Engineer: The target is the nitrogen regulatory protein P-II from Bacillota: MNALFLILNETEALNSILEDFVEVGVHGATIIDSQGMGAALTMGDVPIFGGLMRVMHDNNRPYNKVIFTVIKDDRVLDAAVEVVNRHLGDMSKPGVGLMFSVPVNNVWGWTAPVNDD

The starting antibody Fv is: VH: EVQLVESGGDLVKPGGSLKLSCAASGFTISEDAMSWVRQTPDKRLEWVATIYAQTGSIYYPDTVKGRFTISRDNAKNTLYLQMSSLKSEDTAMYYCTRAEKISKYLPDGMDYWGQGTSVTVSS VL: NIMMTQSPSSLAVSAGEKVTMNCKSSQSLLHSDNQKNYLAWYQQKPGQSPKLLIYWASNRYSGVPDRFTGSGSGTDFTLTISSVQTEDLAVYYCHQDVKLDSQTFGGGTKLEIK

Predicted complex (target, then binder):
């Protein structure tokens, strides 16, 4: 079984990806608000003073999200990867995001979906 | 129109090796789950190998694991089955198959089958 | 491994008759994540490659006539042909792939038309 990680820069696609994840059998995912190293380094130019403009982070994509989920069945994993690729296109293009999987040896706290379907 | 054309079947001796090819047209093989299925002389169907589209995950039954290798060449749009340490039990018609994504993302059945290529392992 | 047992091994009927054939698995074919039975039915006419009829136990593949109906759940599955036609002469196979490393076919049911 694997954990699928998606670093999503195009955060407007989040809800559509999650909806299709449910369709293919991904019934739970964790979403973390995050910031890339590039955005963190440029924020060093913002005054430490708690003024108005620092909240702007005036880049269209100064923040991103990390979505991750544990997937038992590699057929479901393959479908989840296709969901992401259809929504985001060629992920090797700059500024789209990053997706990878990691093998998971053990999972504790796994429960069947309640009131799903 | 989707077509799958197998080739490379032959008469070989036990312990021998053989490489089967499946030329695909009408779709891109890297976008669908692809399998090899064989039909023995007694008409039984046996699954041999599957490669999944996005992850490239590969599965074999224990009967061929370690002896057979499924692979694909996306540039040639061709699926392969490398067979080694062949046994008389491997005698069959070998079909290349594609799994359709009827639900948009999930493969659910092998909707296209080639005509097959015949492999005979005889001492 | 999941064993798949089909019955009967063969049968002969007249055109227009109803036919029922069975497939039984040694383990449940219900997938826990999506609640689908990973059971398919294939038709193989003489001299031809197999052709998909039914997927997920009960869904007709595109272009399959309404007279073919798949039913069942868990371990017991049925293919019914409501009014057999002469072109339905074939061997019918059930197939499971609920576990990715363990796909198996039933032994087949041969349908003959009297």
């Amino acid at each position: 079984m694997n954990a699928l990680f998606l670093i999503l820069n195009e955060t407007e696609a989040l809800n559509s990806i999650l909806e299709d994840f449910v369709e293919v059998g991904v019934h739970g995912a964790t979403i973390i608000d995050s910031q890339g190293m590039g955005a963190a380094l440029t924020m060093g130019d913002v005054p430490i003073f708690g003024g108005l403009m620092r909240v702007m982070h005036d880049n269209n994509r100064p923040y991103n999200k990390v979505i991750f989920t544990v997937i038992k069945d590699d057929r479901v994993l393959d479908a989840a990867v296709e969901v992401v690729n259809r929504h985001l296109g060629d992920m090797s293009k700059p500024g789209v995001g990053l997706m990878f999987s990691v093998p998971v040896n053990n999972v504790w706290g796994w429960t069947a979906p309640v009131n799903d379907d | 129109e989707v077509q799958l054309v197998e080739s490379g079947g032959d008469l070989v001796k036990p312990g021998g090796s053989l490489k089967l090819s499946c030329a695909a047209s009408g779709f891109t093989i890297s976008e669908d789950a692809m399998s090899w299925v064989r039909q023995t002389p007694d008409k039984r169907l046996e699954w041999v190998a599957t490669i999944y589209a996005q992850t490239g995950s590969i599965y074999y039954p224990d009967t061929v694991k370690g002896r057979f290798t499924i692979s694909r060449d996306n540039a040639k749009n061709t699926l392969y089955l490398q067979m080694s340490s062949l046994k008389s039990e491997d005698t069959a018609m070998y079909y290349c198959t594609r799994a359709e994504k009827i639900s948009k993302y999930l493969p659910d059945g092998m909707d296209y089958w080639g005509q097959g290529t015949s492999v005979t392992v005889s001492s | 491994n999941i064993m798949m047992t089909q019955s009967p091994s063969s049968l002969a009927v007249s055109a227009g008759e109803k036919v029922t054939m069975n497939c039984k698995s040694s383990q449940s074919l219900l997938h826990s994540d999506n609640q689908k039975n990973y059971l398919a039915w294939y038709q193989q006419k003489p001299g031809q490659s197999p052709k998909l009829l039914i997927y997920w136990a009960s869904n007709r593949y595109s272009g399959v006539p309404d007279r073919f109906t798949g039913s069942g759940s868990g371990t017991d599955f049925t293919l019914t042909i409501s009014s057999v036609q002469t072109e339905d002469l074939a061997v019918y196979y059930c197939h499971q792939d609920v576990k990715l490393d363990s796909q198996t076919f039933g032994g087949g049911t041969k349908l003959e038309i009297k």

Where does it sit?

Analyst: Mainly on an acidic helical stretch from Asp74 to His87, plus nearby Asp20, Val24, His27 and Asp73. Residues marked HC or LC belong to the antibody's heavy or light chain, each numbered sequentially; all others are the target's. Every structure and binding effect here is computed, with no experimental measurement behind it.

Engineer: The first candidate has HC S57K with LC D33K and V98N. What happens?

Analyst: Predicted binding is unchanged, so we keep the start as the working design. HC Lys57 leans on Asp74 without forming a salt bridge. The LC hydrogen bonds to His27 and Arg75 persist, probably because they involve backbone atoms.

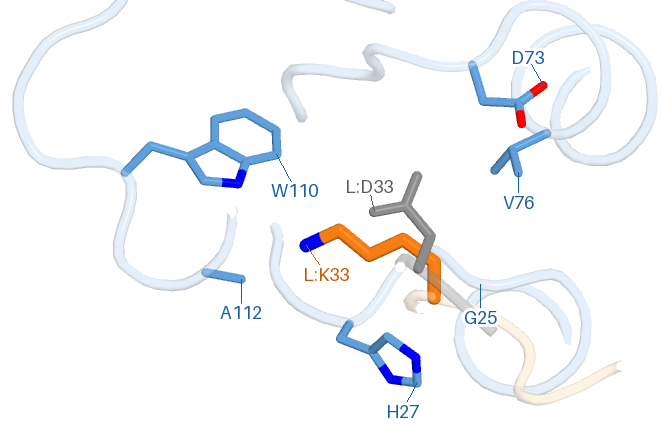
LC D33K near target Gly25 and His27, with the old side chain gray, the new orange and target residues blue. Each close-up shows one of several predicted models, with close polar atoms joined by dashes; only those that persist from model to model count as bonds in the text.

Engineer: What about HC Q54R, Y59I and Y105W?

Analyst: They are expected to hurt. HC Arg54 gains a salt bridge to Glu82 but drops the hydrogen bond to Asn85. HC Ile59 and Trp105 lack the tyrosine hydroxyls, and the bonds to Asp74 and Asp20 disappear, which may outweigh that gain.

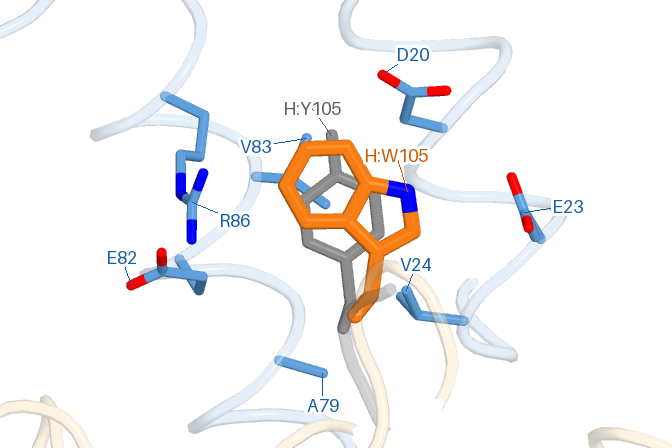
HC Y105W among target Asp20, Glu23, Val24, Glu82 and Arg86.

Engineer: And HC T55H with L106I?

Analyst: Predicted binding is reduced. HC Thr55 normally hydrogen-bonds to Asp78, while HC Leu106 rests against Val24 and Ala79. The candidate has no reliable placement, so its contacts cannot explain the loss.

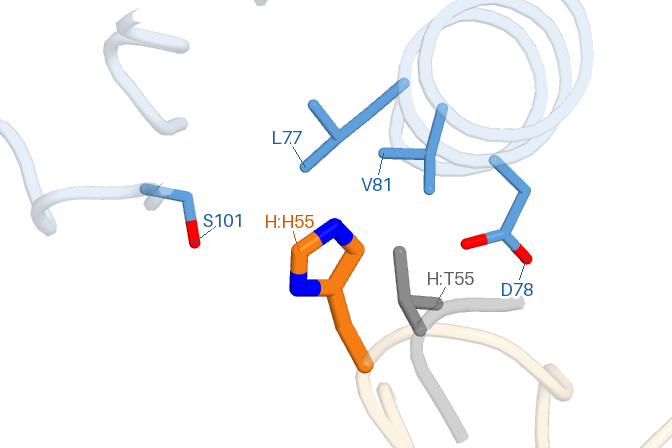
HC T55H near target Leu77, Asp78 and Val81.

Engineer: Suppose we combine HC Y59K and Y105M with LC D33L.

Analyst: That is predicted to weaken binding. The pose is uncertain, though removing the tyrosines that bond to Asp74 and Asp20 is a plausible cause.

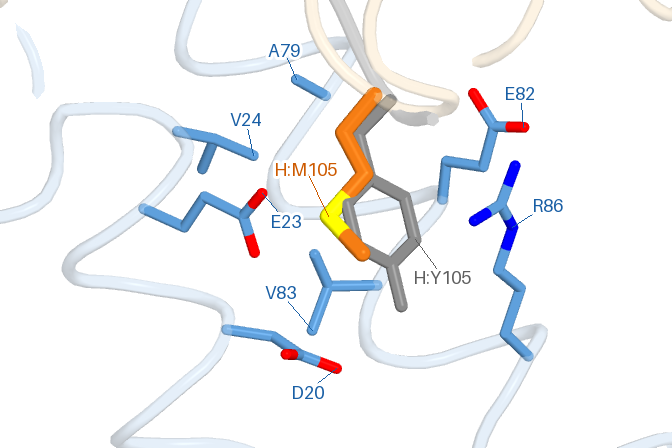
HC Y105M beside target Asp20, Val24 and Arg86.

Engineer: How does HC Y105M fare with HC Q54L?

Analyst: Predicted binding is greatly reduced, again without a trustworthy pose. Neither replacement can reproduce the original side-chain hydrogen bonds to Asp20 and Asn85, but their separate effects are unknown.

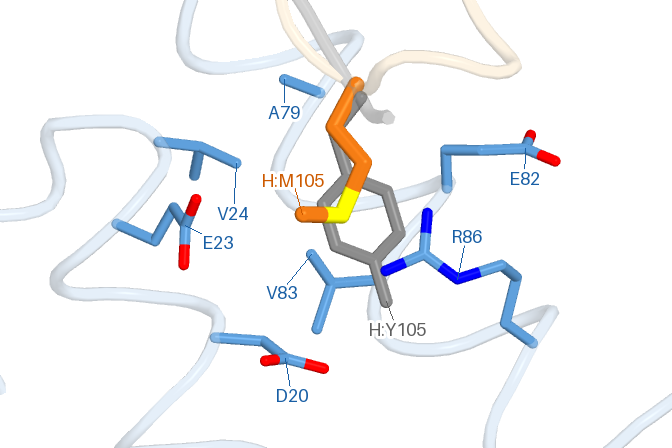
HC Y105M near target Asp20, Glu82 and Val83.

Engineer: What of HC Q54M with LC H31D and Q103Y?

Analyst: Predicted binding stays about level, and the working design stands. HC Met54 still lies along Asp78, Val81 and Glu82, suggesting the lost Asn85 bond is dispensable. LC Asp31 swaps a hydrogen bond to Asp73 for a like-charge encounter, and LC Tyr103 only grazes Arg75.

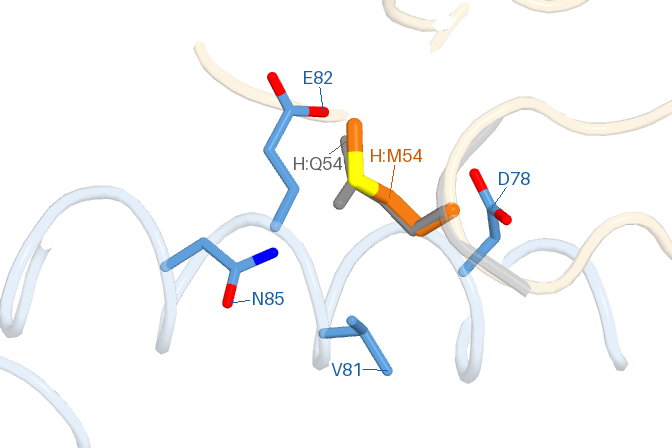
HC Q54M against target Asp78, Val81, Glu82 and Asn85.

Engineer: Next come HC S57R, HC S103A and LC N34L.

Analyst: Predicted binding is improved, making this the working design. Where serine hardly reached Asp74, HC Arg57 forms a salt bridge and also hydrogen-bonds to Asn2. Its broad guanidinium group may manage what lysine does not. LC Leu34 adds hydrophobic contact with Val76, so credit may be shared; HC Ala103 makes no lasting contact.

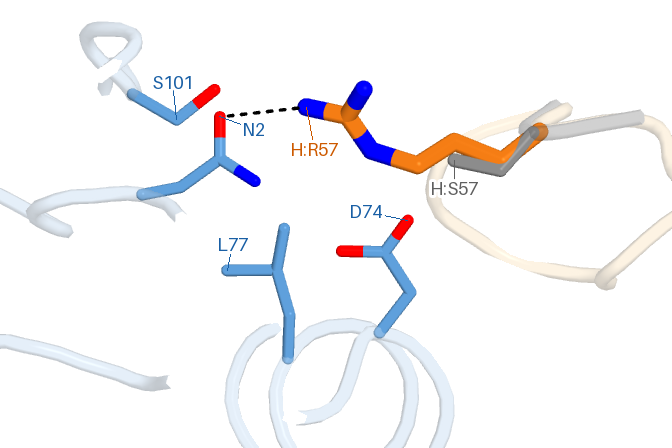
HC S57R near target Asn2, Asp74 and Leu77.

Engineer: What do HC Y52S and LC L100I do?

Analyst: They leave predicted binding essentially unchanged and are not kept. HC Ser52 trades ring contact with Arg75 and Asp78 for a hydrogen bond to Asp78, perhaps an even exchange. LC Ile100 withdraws from Asp74 and only brushes Arg75.

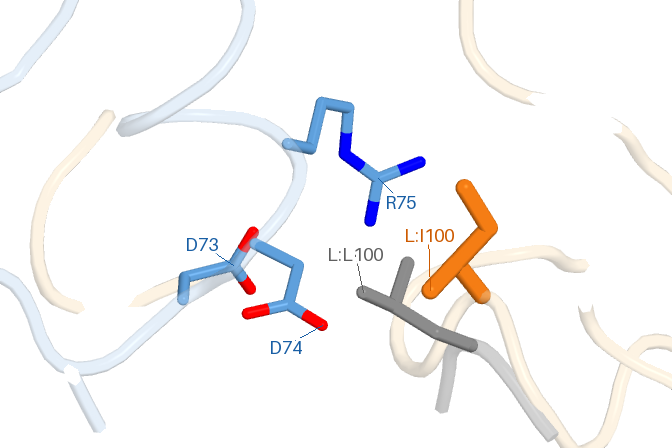
LC L100I beside target Asp73, Asp74 and Arg75.

Engineer: And HC Y59H with LC Q35L?

Analyst: The pair is expected to help, and both join the working design. HC His59 preserves tyrosine's hydrogen bond to Asp74 with a smaller ring, while LC Leu35 newly reaches Asn115. HC Thr55 now touches Val81 and HC Arg57 touches Leu77, suggesting a closer fit.

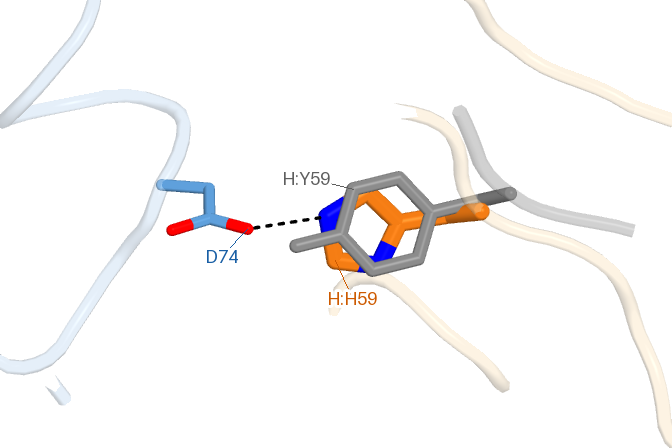
HC Y59H facing target Asp74.

Engineer: How about HC T55Q and LC Y38F?

Analyst: They are predicted to weaken binding sharply. HC Gln55 retains the backbone bond to Asp78 but loses threonine's side-chain bond and the Val81 contact. Neighboring HC Gln54 also lets go of Glu82 and Asn85. LC Phe38 still meets Arg75, so I suspect the longer HC side chain displaces its loop.

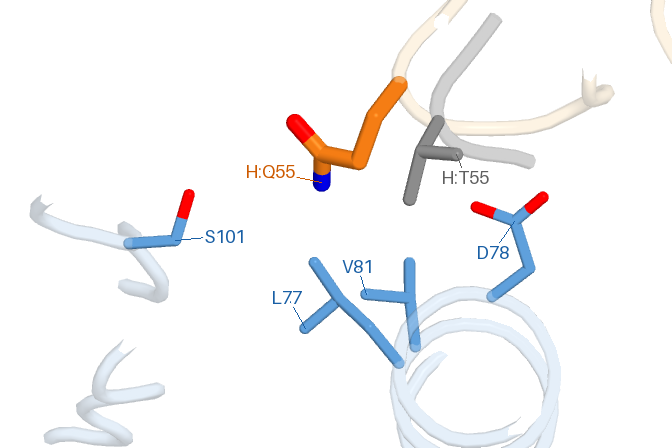
HC T55Q near target Leu77, Asp78 and Val81.

Engineer: Consider HC Y52F, A53L and H59F.

Analyst: Predicted binding is much reduced. HC Phe52 keeps tyrosine's contacts, but HC Leu53 loses alanine's backbone bond to Asp78, and HC Phe59 cannot hydrogen-bond to Asp74. HC Arg57 also parts from Asn2. These acids seem poorly served by purely hydrophobic replacements here.

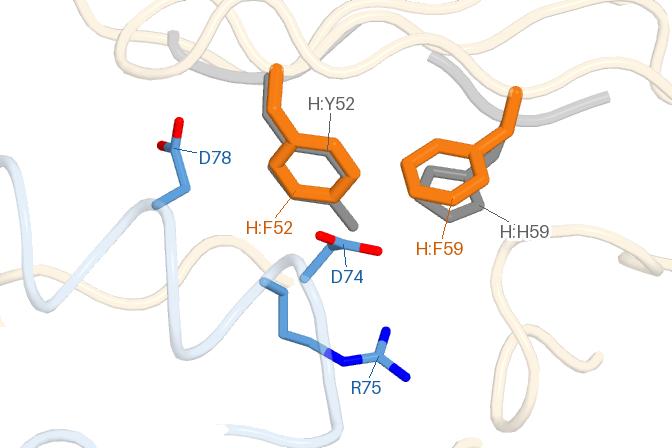
HC Y52F and H59F beside target Asp74, Arg75 and Asp78.

Engineer: What follows from HC T55R and P107T?

Analyst: They are expected to hurt badly. HC Arg55 forms salt bridges with Asp74 and Asp78, yet abandons threonine's hydrogen bonds and its fit against Leu77 and Val81. HC Thr107 loses proline's contact with Arg75. Charge pairing apparently cannot make up for the lost fit.

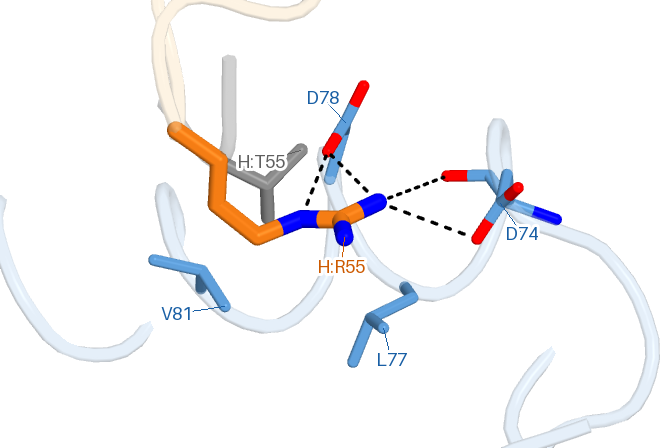
HC T55R near target Asp74, Leu77, Asp78 and Val81.

Engineer: And HC A53P with LC Y38M?

Analyst: These are predicted to strengthen binding, so the working design takes both. HC Pro53 rests against Asp78 in place of alanine's backbone bond, while LC Met38 largely gives up tyrosine's contact with Arg75. The contacts do not explain the gain; proline might stiffen the loop favorably.

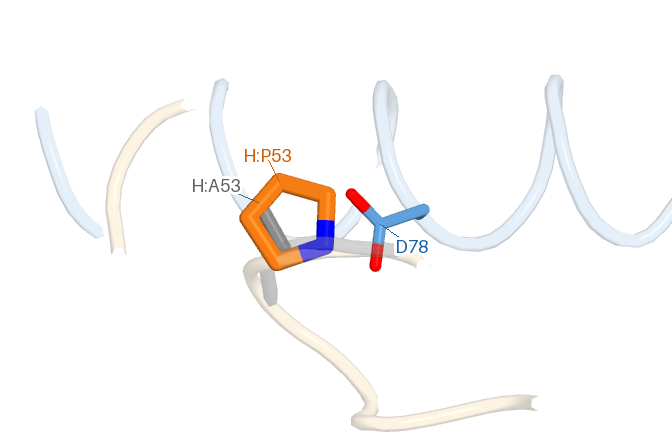
HC A53P beside target Asp78.

Engineer: Now take HC R57F and Y105Q with LC D33N.

Analyst: Predicted binding is reduced. HC Phe57 touches Asp74 and Leu77 but forfeits arginine's polar bonds. HC Gln105 merely skims Glu23, leaving the patch that tyrosine covered from Asp20 to Arg86. LC Asn33 keeps the His27 bond, so the HC mutations are likelier causes.

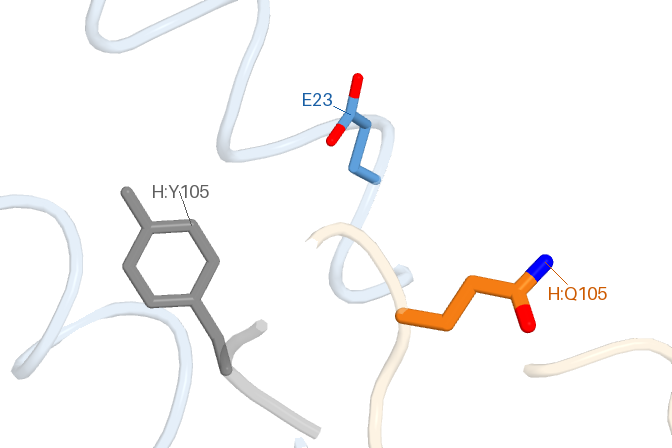
HC Y105Q near target Glu23, with the old binder overlaid on the new pose.

Engineer: What about HC T55Y and LC D33G?

Analyst: Expect a large drop in predicted binding. No dependable pose emerges, though tyrosine may be too bulky for threonine's place against Leu77, Asp78 and Val81.

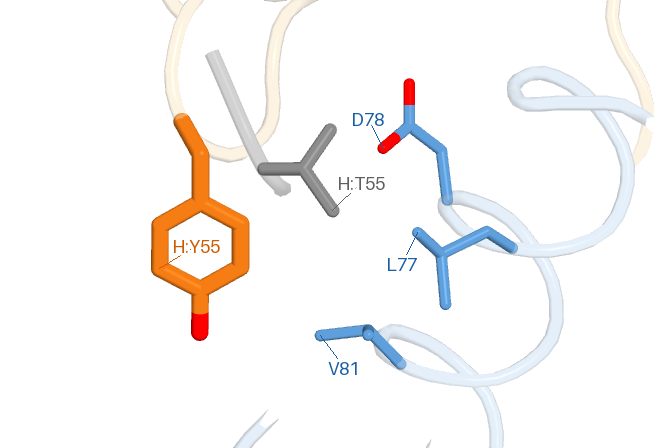
HC T55Y near target Leu77, Asp78 and Val81.

Engineer: How do LC S32E, D33W and L100I fare?

Analyst: Together they are expected to hurt. LC Glu32 gains a salt bridge to Lys72, and LC Trp33 meets Trp110 and Pro113. However, the His27 bond goes, LC Ile100 misses Asp73, and both HC Pro107 and LC Leu34 leave Arg75. The new peripheral contacts may cost central ones.

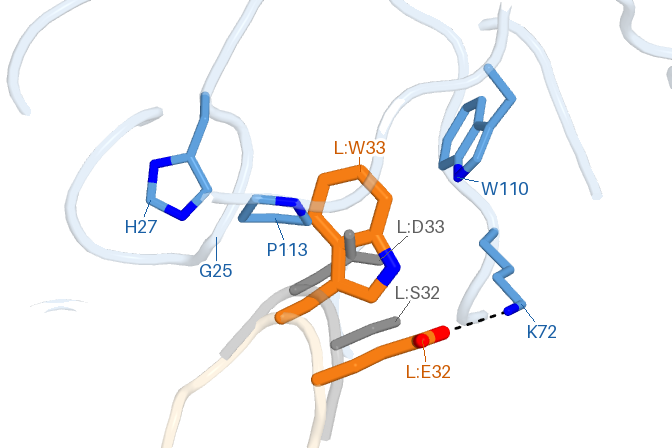
LC D33W and S32E near target His27, Lys72, Trp110 and Pro113.

Engineer: And HC R57H with LC L34K?

Analyst: Predicted binding is reduced. HC His57 hydrogen-bonds to Asp74 but loses the salt bridge and the Asn2 bond. LC Lys34 leaves Arg75 and Val76, where leucine sat; a positive charge probably suits neither neighbor.

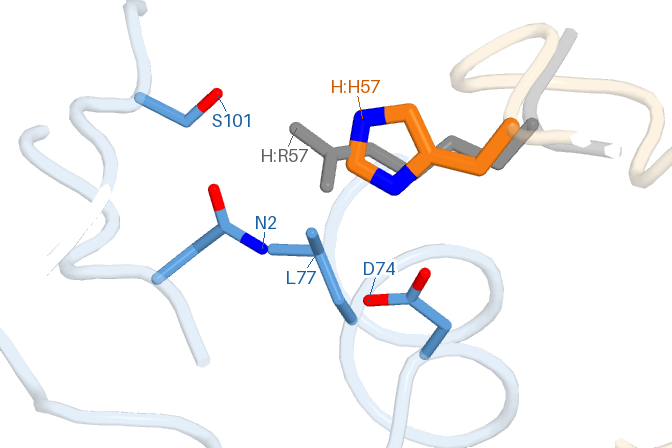
HC R57H near target Asn2 and Asp74.

Engineer: Which design comes out best overall?

Analyst: The working design, with HC A53P, S57R, Y59H and S103A plus LC N34L, Q35L and Y38M. Its predicted binding is greatly improved over the start, and its modelled interface is confident: VH: EVQLVESGGDLVKPGGSLKLSCAASGFTISEDAMSWVRQTPDKRLEWVATIYPQTGRIHYPDTVKGRFTISRDNAKNTLYLQMSSLKSEDTAMYYCTRAEKIAKYLPDGMDYWGQGTSVTVSS VL: NIMMTQSPSSLAVSAGEKVTMNCKSSQSLLHSDLLKNMLAWYQQKPGQSPKLLIYWASNRYSGVPDRFTGSGSGTDFTLTISSVQTEDLAVYYCHQDVKLDSQTFGGGTKLEIK

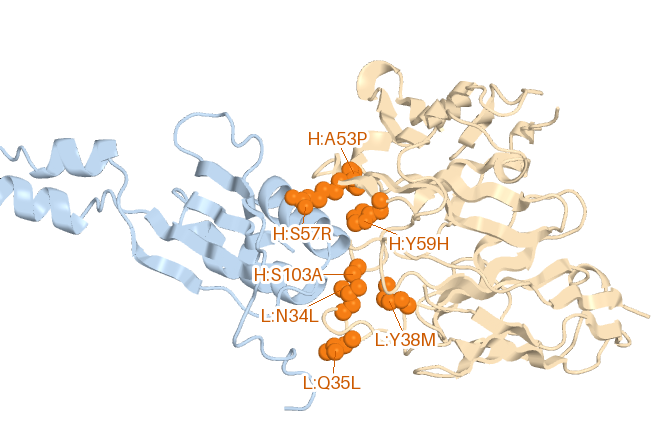
The final complex, target pale blue and binder pale orange, with side chains that differ from the start as orange spheres.

Engineer: So what does this target want from a binder?

Analyst: The predictions favor closely fitting hydrogen-bond donors at its acids: small HC Thr55 at Asp78, HC Arg57 and His59 at Asp74, and HC Tyr105 bonding to Asp20 while covering Val24 and Val83. HC Lys101 pairs with Glu82 and LC Asp97 with Arg75 in the final model, though neither is varied. The favored design also places compact proline at HC 53 and leucines at LC 34 and 35, against Val76 and Asn115.

Mutations always come in groups, so these preferences are inferences. They argue against larger side chains at HC 55, replacing HC Tyr105, removing the donors facing Asp74, and adding salt bridges at the expense of existing fit.